A minibinder against a DUF3077 domain-containing protein

A tryptophan near the C terminus of the target, a DUF3077 domain-containing protein, presented its broad aromatic ring at one end of a mostly helical binding site. An 88-residue minibinder was edited against this site, with each variant compared against the baseline, the best design up to that point. All structures and effects described here were computed by a model, so they are plausible but have not been measured.

Target sequence: MKKIVPDPPLSPTCSRAFGECPTHPPLFSVNADIDPHSALVHTSMFLRCAYESAQQSLSPDSDTNCFPWLTMHAVEAAKGLVDALLEGLEQEGWKQPMS

Starting binder sequence: MSRQERLKKLIILLIGQIKIIMKFLKKIIKNKNGGDDIDEDFVEKFLYKFDDDDSDFSWDDIFDQAGDLFDDDDEIDWDEVDDLLEDF

Backbone model:
Amino acid sequence: MKKIVPDPPLSPTCSRAFGECPTHPPLFSVNADIDPHSALVHTSMFLRCAYESAQQSLSPDSDTNCFPWLTMHAVEAAKGLVDALLEGLEQEGWKQPMS
Amino acid sequence: MSRQERLKKLIILLIGQIKIIMKFLKKIIKNKNGGDDIDEDFVEKFLYKFDDDDSDFSWDDIFDQAGDLFDDDDEIDWDEVDDLLEDF
């Protein structure tokens, strides 16, 4: 008999709601079962967009109302994706000690 | 580096970038508001989601890990994330 111990398979996302505020429940959710690479790519894309939108908020030529809102929404989406990934990883033993 | 270790490193880096952008948003709110440029409804929602106090924050463990990995948070290092994603 032999035992091969490969790297564990990467856990996909869990479902994770976001976009709530005191006046309403969450408007969006990250879908479960999204592969981690896709989730990470879109997290990075949302954060890059958020950073650019934040810089636009300081521009004297910009509509200041839309860029701060866009930045906050993009950060929420990125946080939602990360949370969905971490919930999947936590169920797969993300914090396990090395054996 | 294994794929799982790469995934964990990417998550930690992205969390750090979220913290940096949140600090940038706080600066925008503080700086643009010498006056009434910022929608008060926006500020209220921002504070609800990300300010101190009693929000049930589930990010504490994660931010502790990411907070030690970043120096002073002035600039986001997109290159490190892009490199890790390219090799993924």

At the start, the binder's first helix laid hydrophobic side chains along target L40, L47, Y51, V82 and L86, while binder K8 met the tryptophan, W94. The second helix faced target W69, M72 and E76, the third reached K79 and D83, and the fourth covered H37, V41 and R48.

Changing N to K at position 31, in the binder's first helix, left predicted binding about the same. The asparagine had no lasting contact with the target, and the longer lysine only grazed target L58. The starting design remained the baseline.

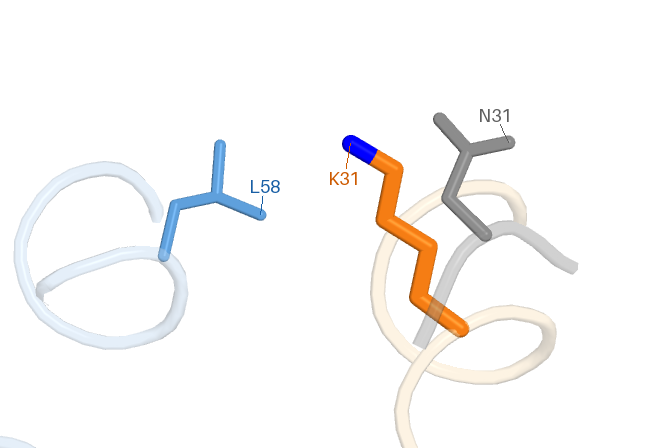
N to K at position 31 near target L58, with the old side chain gray, the new one orange and the target blue. Dashes in these pictures mark polar contacts in a single prediction; the text follows the consensus of the predictions, so the two can differ.

With Q to K at position 4, early in the same helix, computed binding held level. Both side chains lay against target L10. The lysine also reached target W94, but this brought no evident benefit, and the edit was dropped.

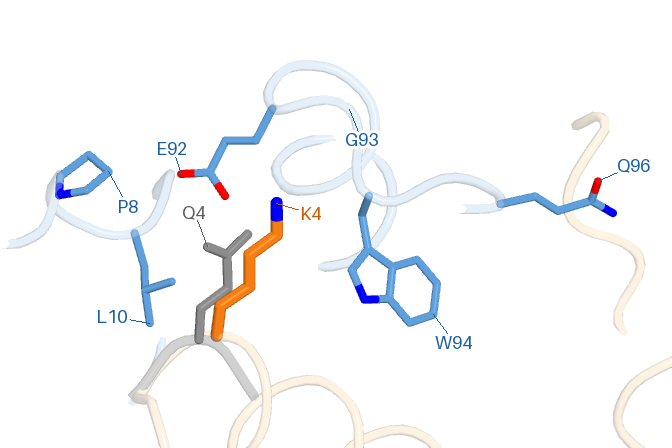
Q to K at position 4, with target L10, G93 and W94.

Predicted binding was essentially unchanged by F to I at position 42, in the second helix. The phenylalanine had rested on target P68, W69 and M72, whereas isoleucine kept only W69. A smaller hydrophobic group seemed sufficient, though the baseline retained phenylalanine.

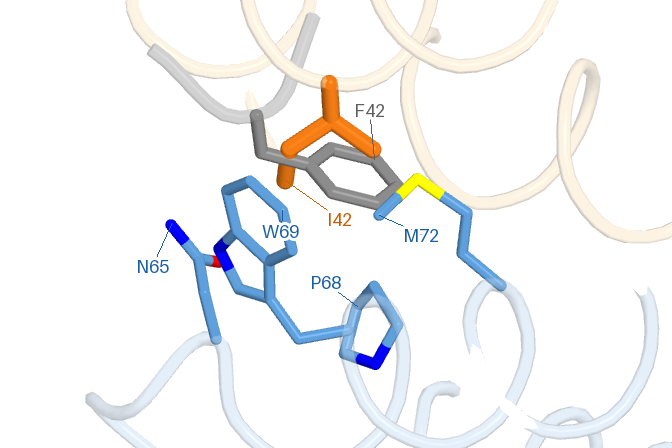
F to I at position 42, with target P68, W69 and M72.

The edit I to L at position 62, in the third helix, improved predicted binding. Isoleucine had made no consistent target contact, and leucine brushed target L86. Leucine branches farther from the backbone and generally suits helices better, which may have mattered more than so light a touch. This variant became the baseline.

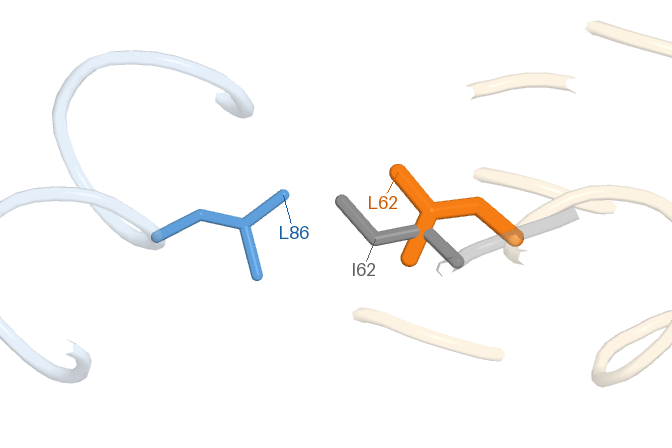
I to L at position 62, with target L86.

Changing K to R at position 8, in the first helix, made no real difference to computed binding. Arginine leaned on target W94 as lysine had, and added a hydrogen bond to the backbone of target G93. The extra bond gave no apparent advantage, so lysine stayed.

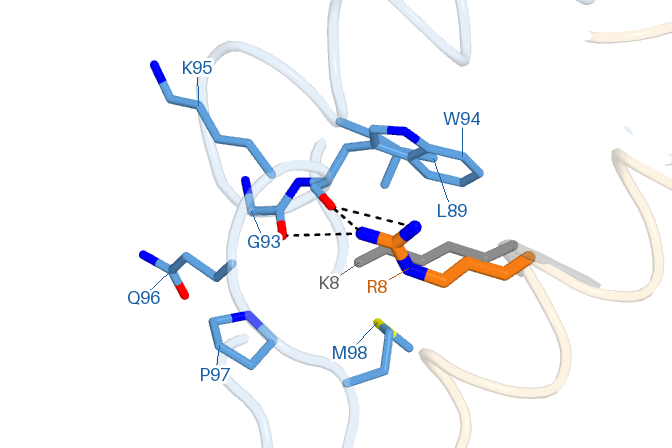
K to R at position 8, with target G93, W94 and Q96.

One helical turn along, I to L at position 12 made predicted binding stronger. Isoleucine had not engaged the target steadily, but leucine settled against target W94. Binder K8 also gained hydrogen bonds to the backbone of target G93, W94 and Q96. Covering the ring with a nonpolar side chain plausibly helped hold the target's tail within the lysine's reach. The edit joined L62 in the baseline.

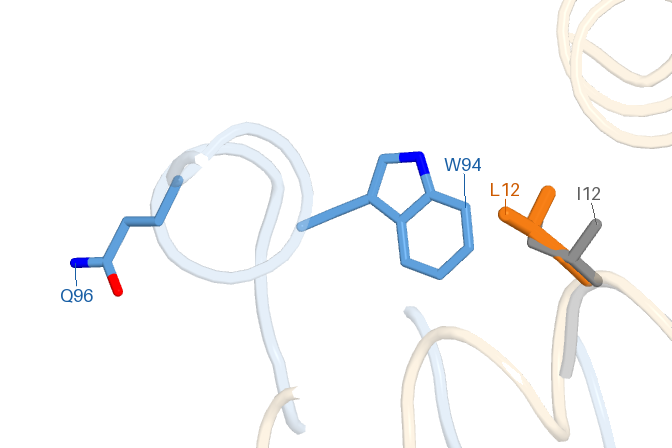
I to L at position 12, with target W94 and Q96.

On this baseline, K to R at position 8 was tried again, and computed binding went down. Arginine stayed against target W94 but lacked the lysine's bonds to the backbone of G93, W94 and Q96. The same edit had been harmless earlier, probably because the lysine then had less to lose. It was discarded.

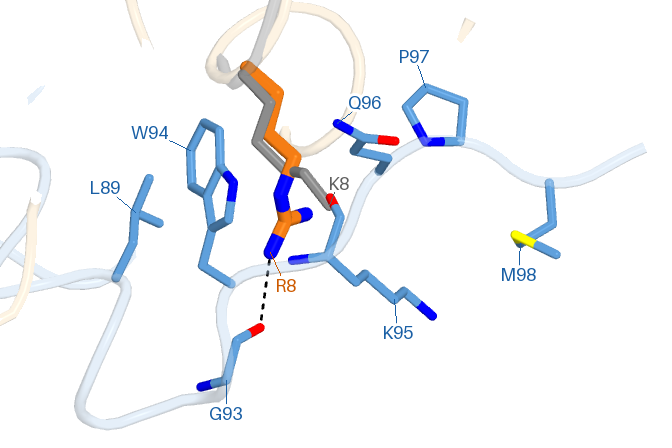
K to R at position 8, with target G93, W94, Q96 and M98.

The variant with W to Y at position 59, in the third helix, had weaker predicted binding. Tyrosine preserved the contact with target K79 and the hydrogen bond to D83, but no longer packed against V82 or D83. The larger tryptophan ring apparently supplied useful surface as well as a hydrogen bond, and it was retained.

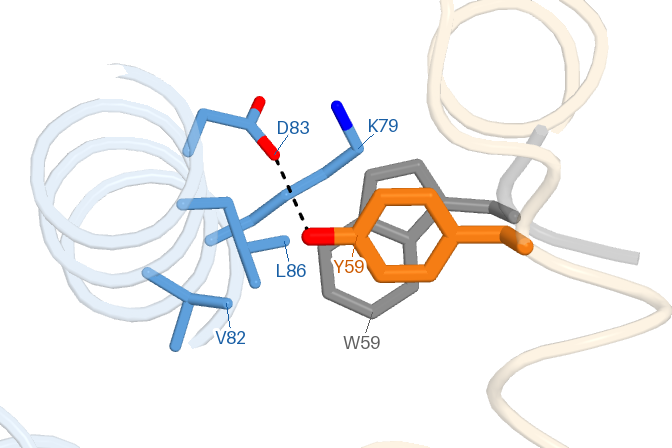
W to Y at position 59, with target K79, V82 and D83.

Nearby, D to E at position 61 left computed binding much as it was. Neither acidic side chain had a stable partner on the target, and the charge was conserved. The baseline stood.

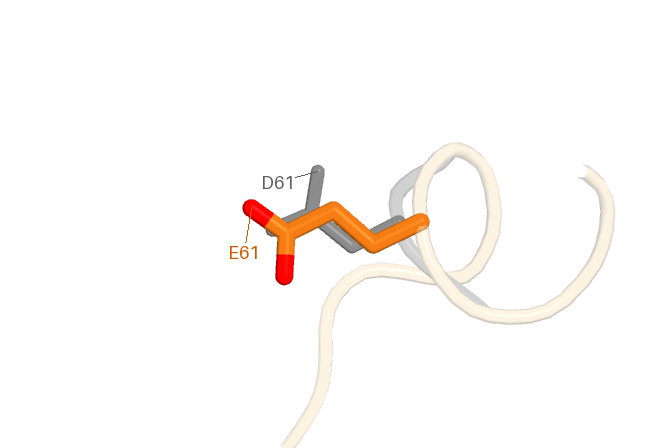
D to E at position 61, with no target residue close enough to be drawn.

Predicted binding was reduced by E to A at position 5, in the first helix. Glutamate had lain against target M98, a contact that alanine lost, and binder K8 lost its bonds to the target backbone too. The longer side chain may have helped position the target's tail, and it stayed.

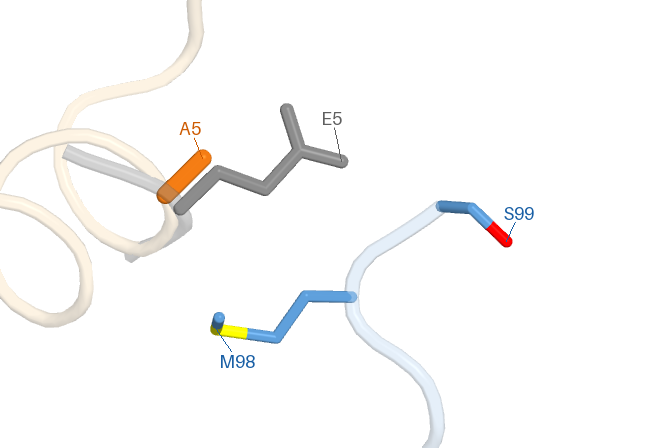
E to A at position 5, with target M98 and S99.

In the fourth helix, V to Y at position 81 had little effect on predicted binding. Valine had only skimmed target S44, while tyrosine packed against L40 and S44 and hydrogen-bonded to the L40 backbone. However, binder I76 and W78 lost contact with target Y51, so gains and losses may have cancelled. The edit was not kept.

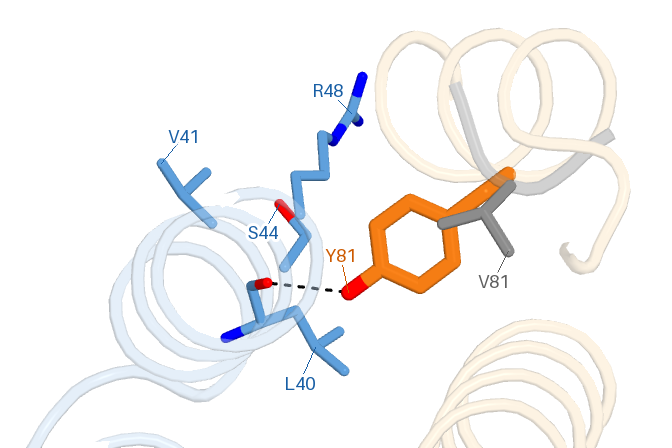
V to Y at position 81, with target L40, V41, S44 and R48.

The edit L to Q at position 25, in the first helix, was expected to reduce affinity. Leucine had sat against target T71 and M72. Glutamine traded M72 for P68 and formed a hydrogen bond to T71, which perhaps failed to repay the cost of putting a polar amide in a largely nonpolar patch. Leucine remained.

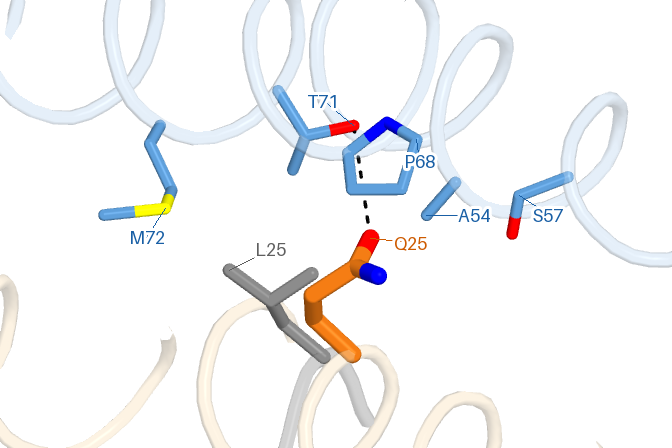
L to Q at position 25, with target P68, T71 and M72.

With K to Q at position 49, in the second helix, predicted binding was about unchanged. Lysine had formed salt bridges with target E20 and E76, while glutamine simply rested against E76. Those charge pairs therefore looked dispensable, as salt bridges competing with water often are. The baseline kept its lysine.

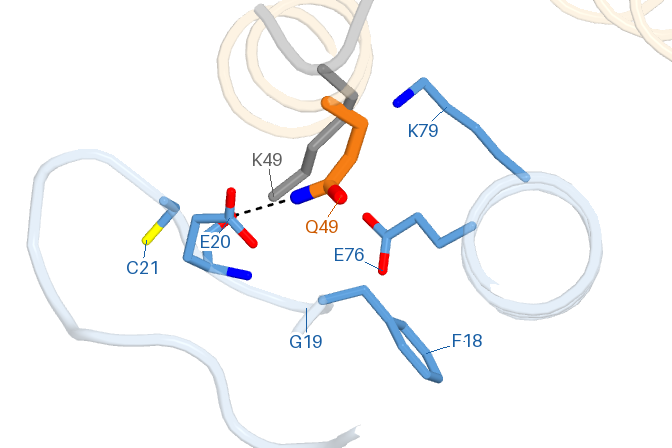
K to Q at position 49, with target E20, E76 and K79.

Computed binding went down with K to R at position 49. Arginine kept the salt bridge to target E76, lost the one to E20, and spread over G19 and E20, bonding to their backbone. Since glutamine had been tolerated, the missing bridge was an unlikely cause. The bulkier group may instead have shifted the binder, and the edit was rejected.

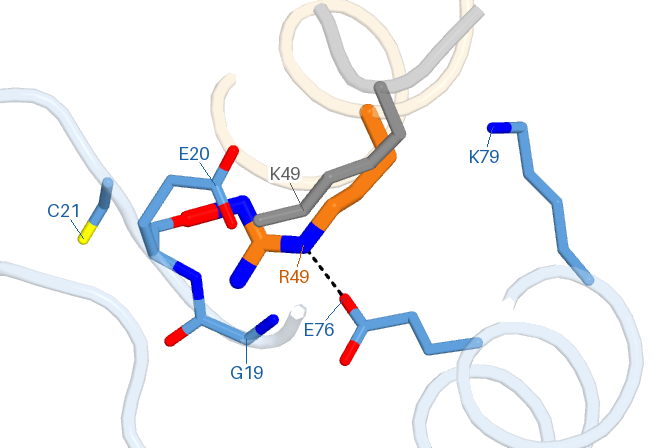
K to R at position 49, with target G19, E20 and E76.

Changing F to K at position 42 weakened predicted binding. Phenylalanine had covered target W69 and M72 in this baseline, and lysine touched only M72. Together with the earlier tolerance of isoleucine, this suggested that the patch favored a hydrophobic partner, aromatic or not. Phenylalanine stayed.

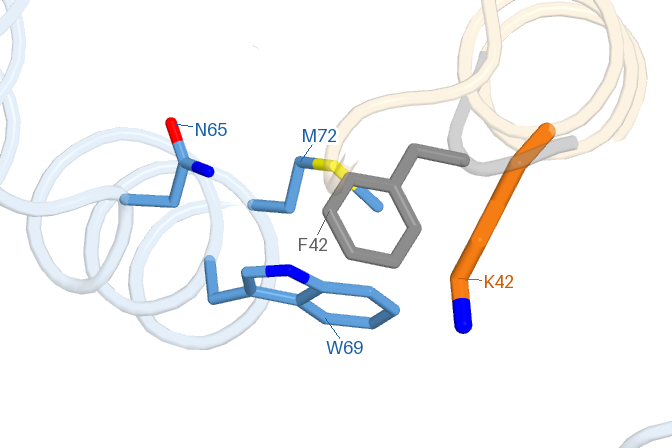
F to K at position 42, with target N65, W69 and M72.

At the binder's N terminus, S to Q at position 2 reduced predicted binding. Serine had made only glancing contact with target D7, and glutamine had no steady contact. So small a local difference did not explain the result, and the edit was dropped.

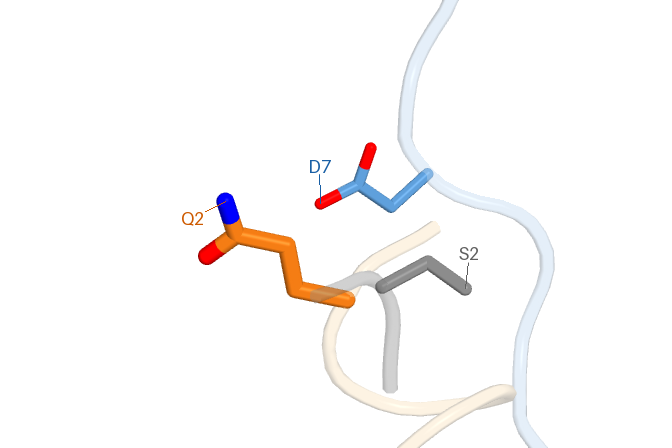
S to Q at position 2, with target D7.

The variant with Q to L at position 4 roughly matched the baseline in computed binding. Leucine lay against target L10, as glutamine and lysine had, so this contact seemed indifferent to polarity. Glutamine was retained.

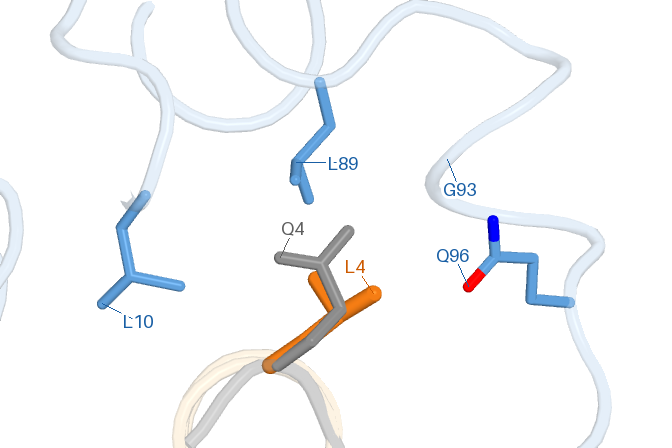
Q to L at position 4, with target L10, L89 and G93.

With L to V at position 62, predicted binding was far weaker. Leucine by now nestled against both target L86 and W94, and the shorter valine held neither. Binder K8 also lost its bonds to the target's tail. Valine, like the original isoleucine, branches next to the backbone, suggesting that this spot needed leucine's shape and reach. Leucine stayed.

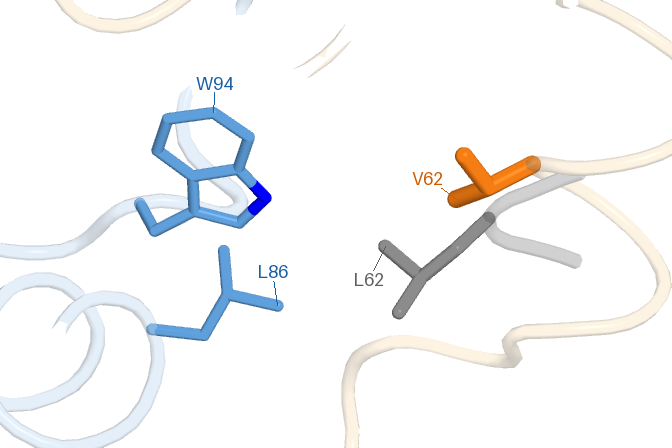
L to V at position 62, with target L86 and W94.

The edit F to I at position 50, in the second helix, lowered computed binding. Both residues touched target K79, so the local contacts offered no explanation, although the distant bonds from binder K8 disappeared again. The edit was discarded.

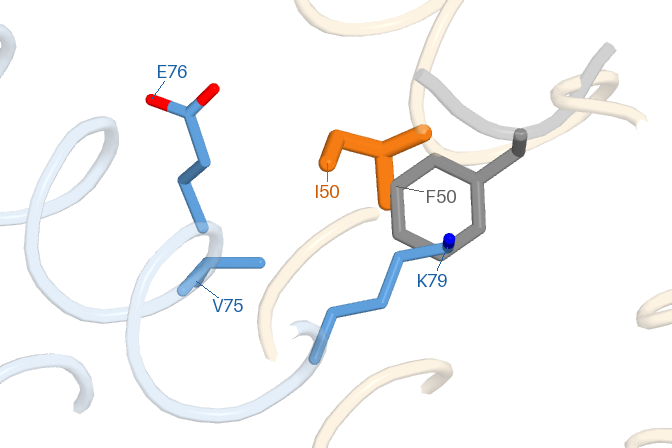
F to I at position 50, with target V75, E76 and K79.

The best design overall carried I to L at position 12 and I to L at position 62. Its predicted binding was far stronger than that of the starting design, and its interface was modelled with confidence.

Final binder sequence: MSRQERLKKLILLLIGQIKIIMKFLKKIIKNKNGGDDIDEDFVEKFLYKFDDDDSDFSWDDLFDQAGDLFDDDDEIDWDEVDDLLEDF

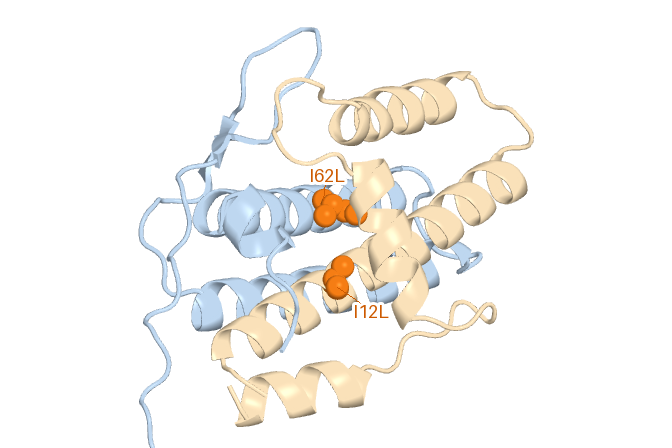
The whole final complex, with the target pale blue, the binder pale orange and the side chains that differ from the start as orange spheres.

The predictions favored a binder that surrounded target W94, with leucines at positions 12 and 62, lysine at 8 bonding to the neighboring target backbone, and glutamate at 5 against target M98. Every variant with weaker predicted binding lost some of those lysine bonds, even after distant edits, so their loss may have been a symptom as much as a cause. The long hydrophobic face of binder L7, I11, L14, I18, I21, F24 and I28 carried much of the remaining interface, along with W78 and D82 at target R48, though none of these was edited.

Elsewhere in the binder, the predictions favored tryptophan at 59, leucine at 25, phenylalanine at 50, serine at 2, a hydrophobic residue at 42, and lysine or glutamine at 49, while positions 4, 31, 61 and 81 tolerated the edits tried. They argued against side chains that branch next to the backbone at 12 and 62, polar or charged groups at 25 and 42, and arginine at 49 or, once L12 was present, at 8.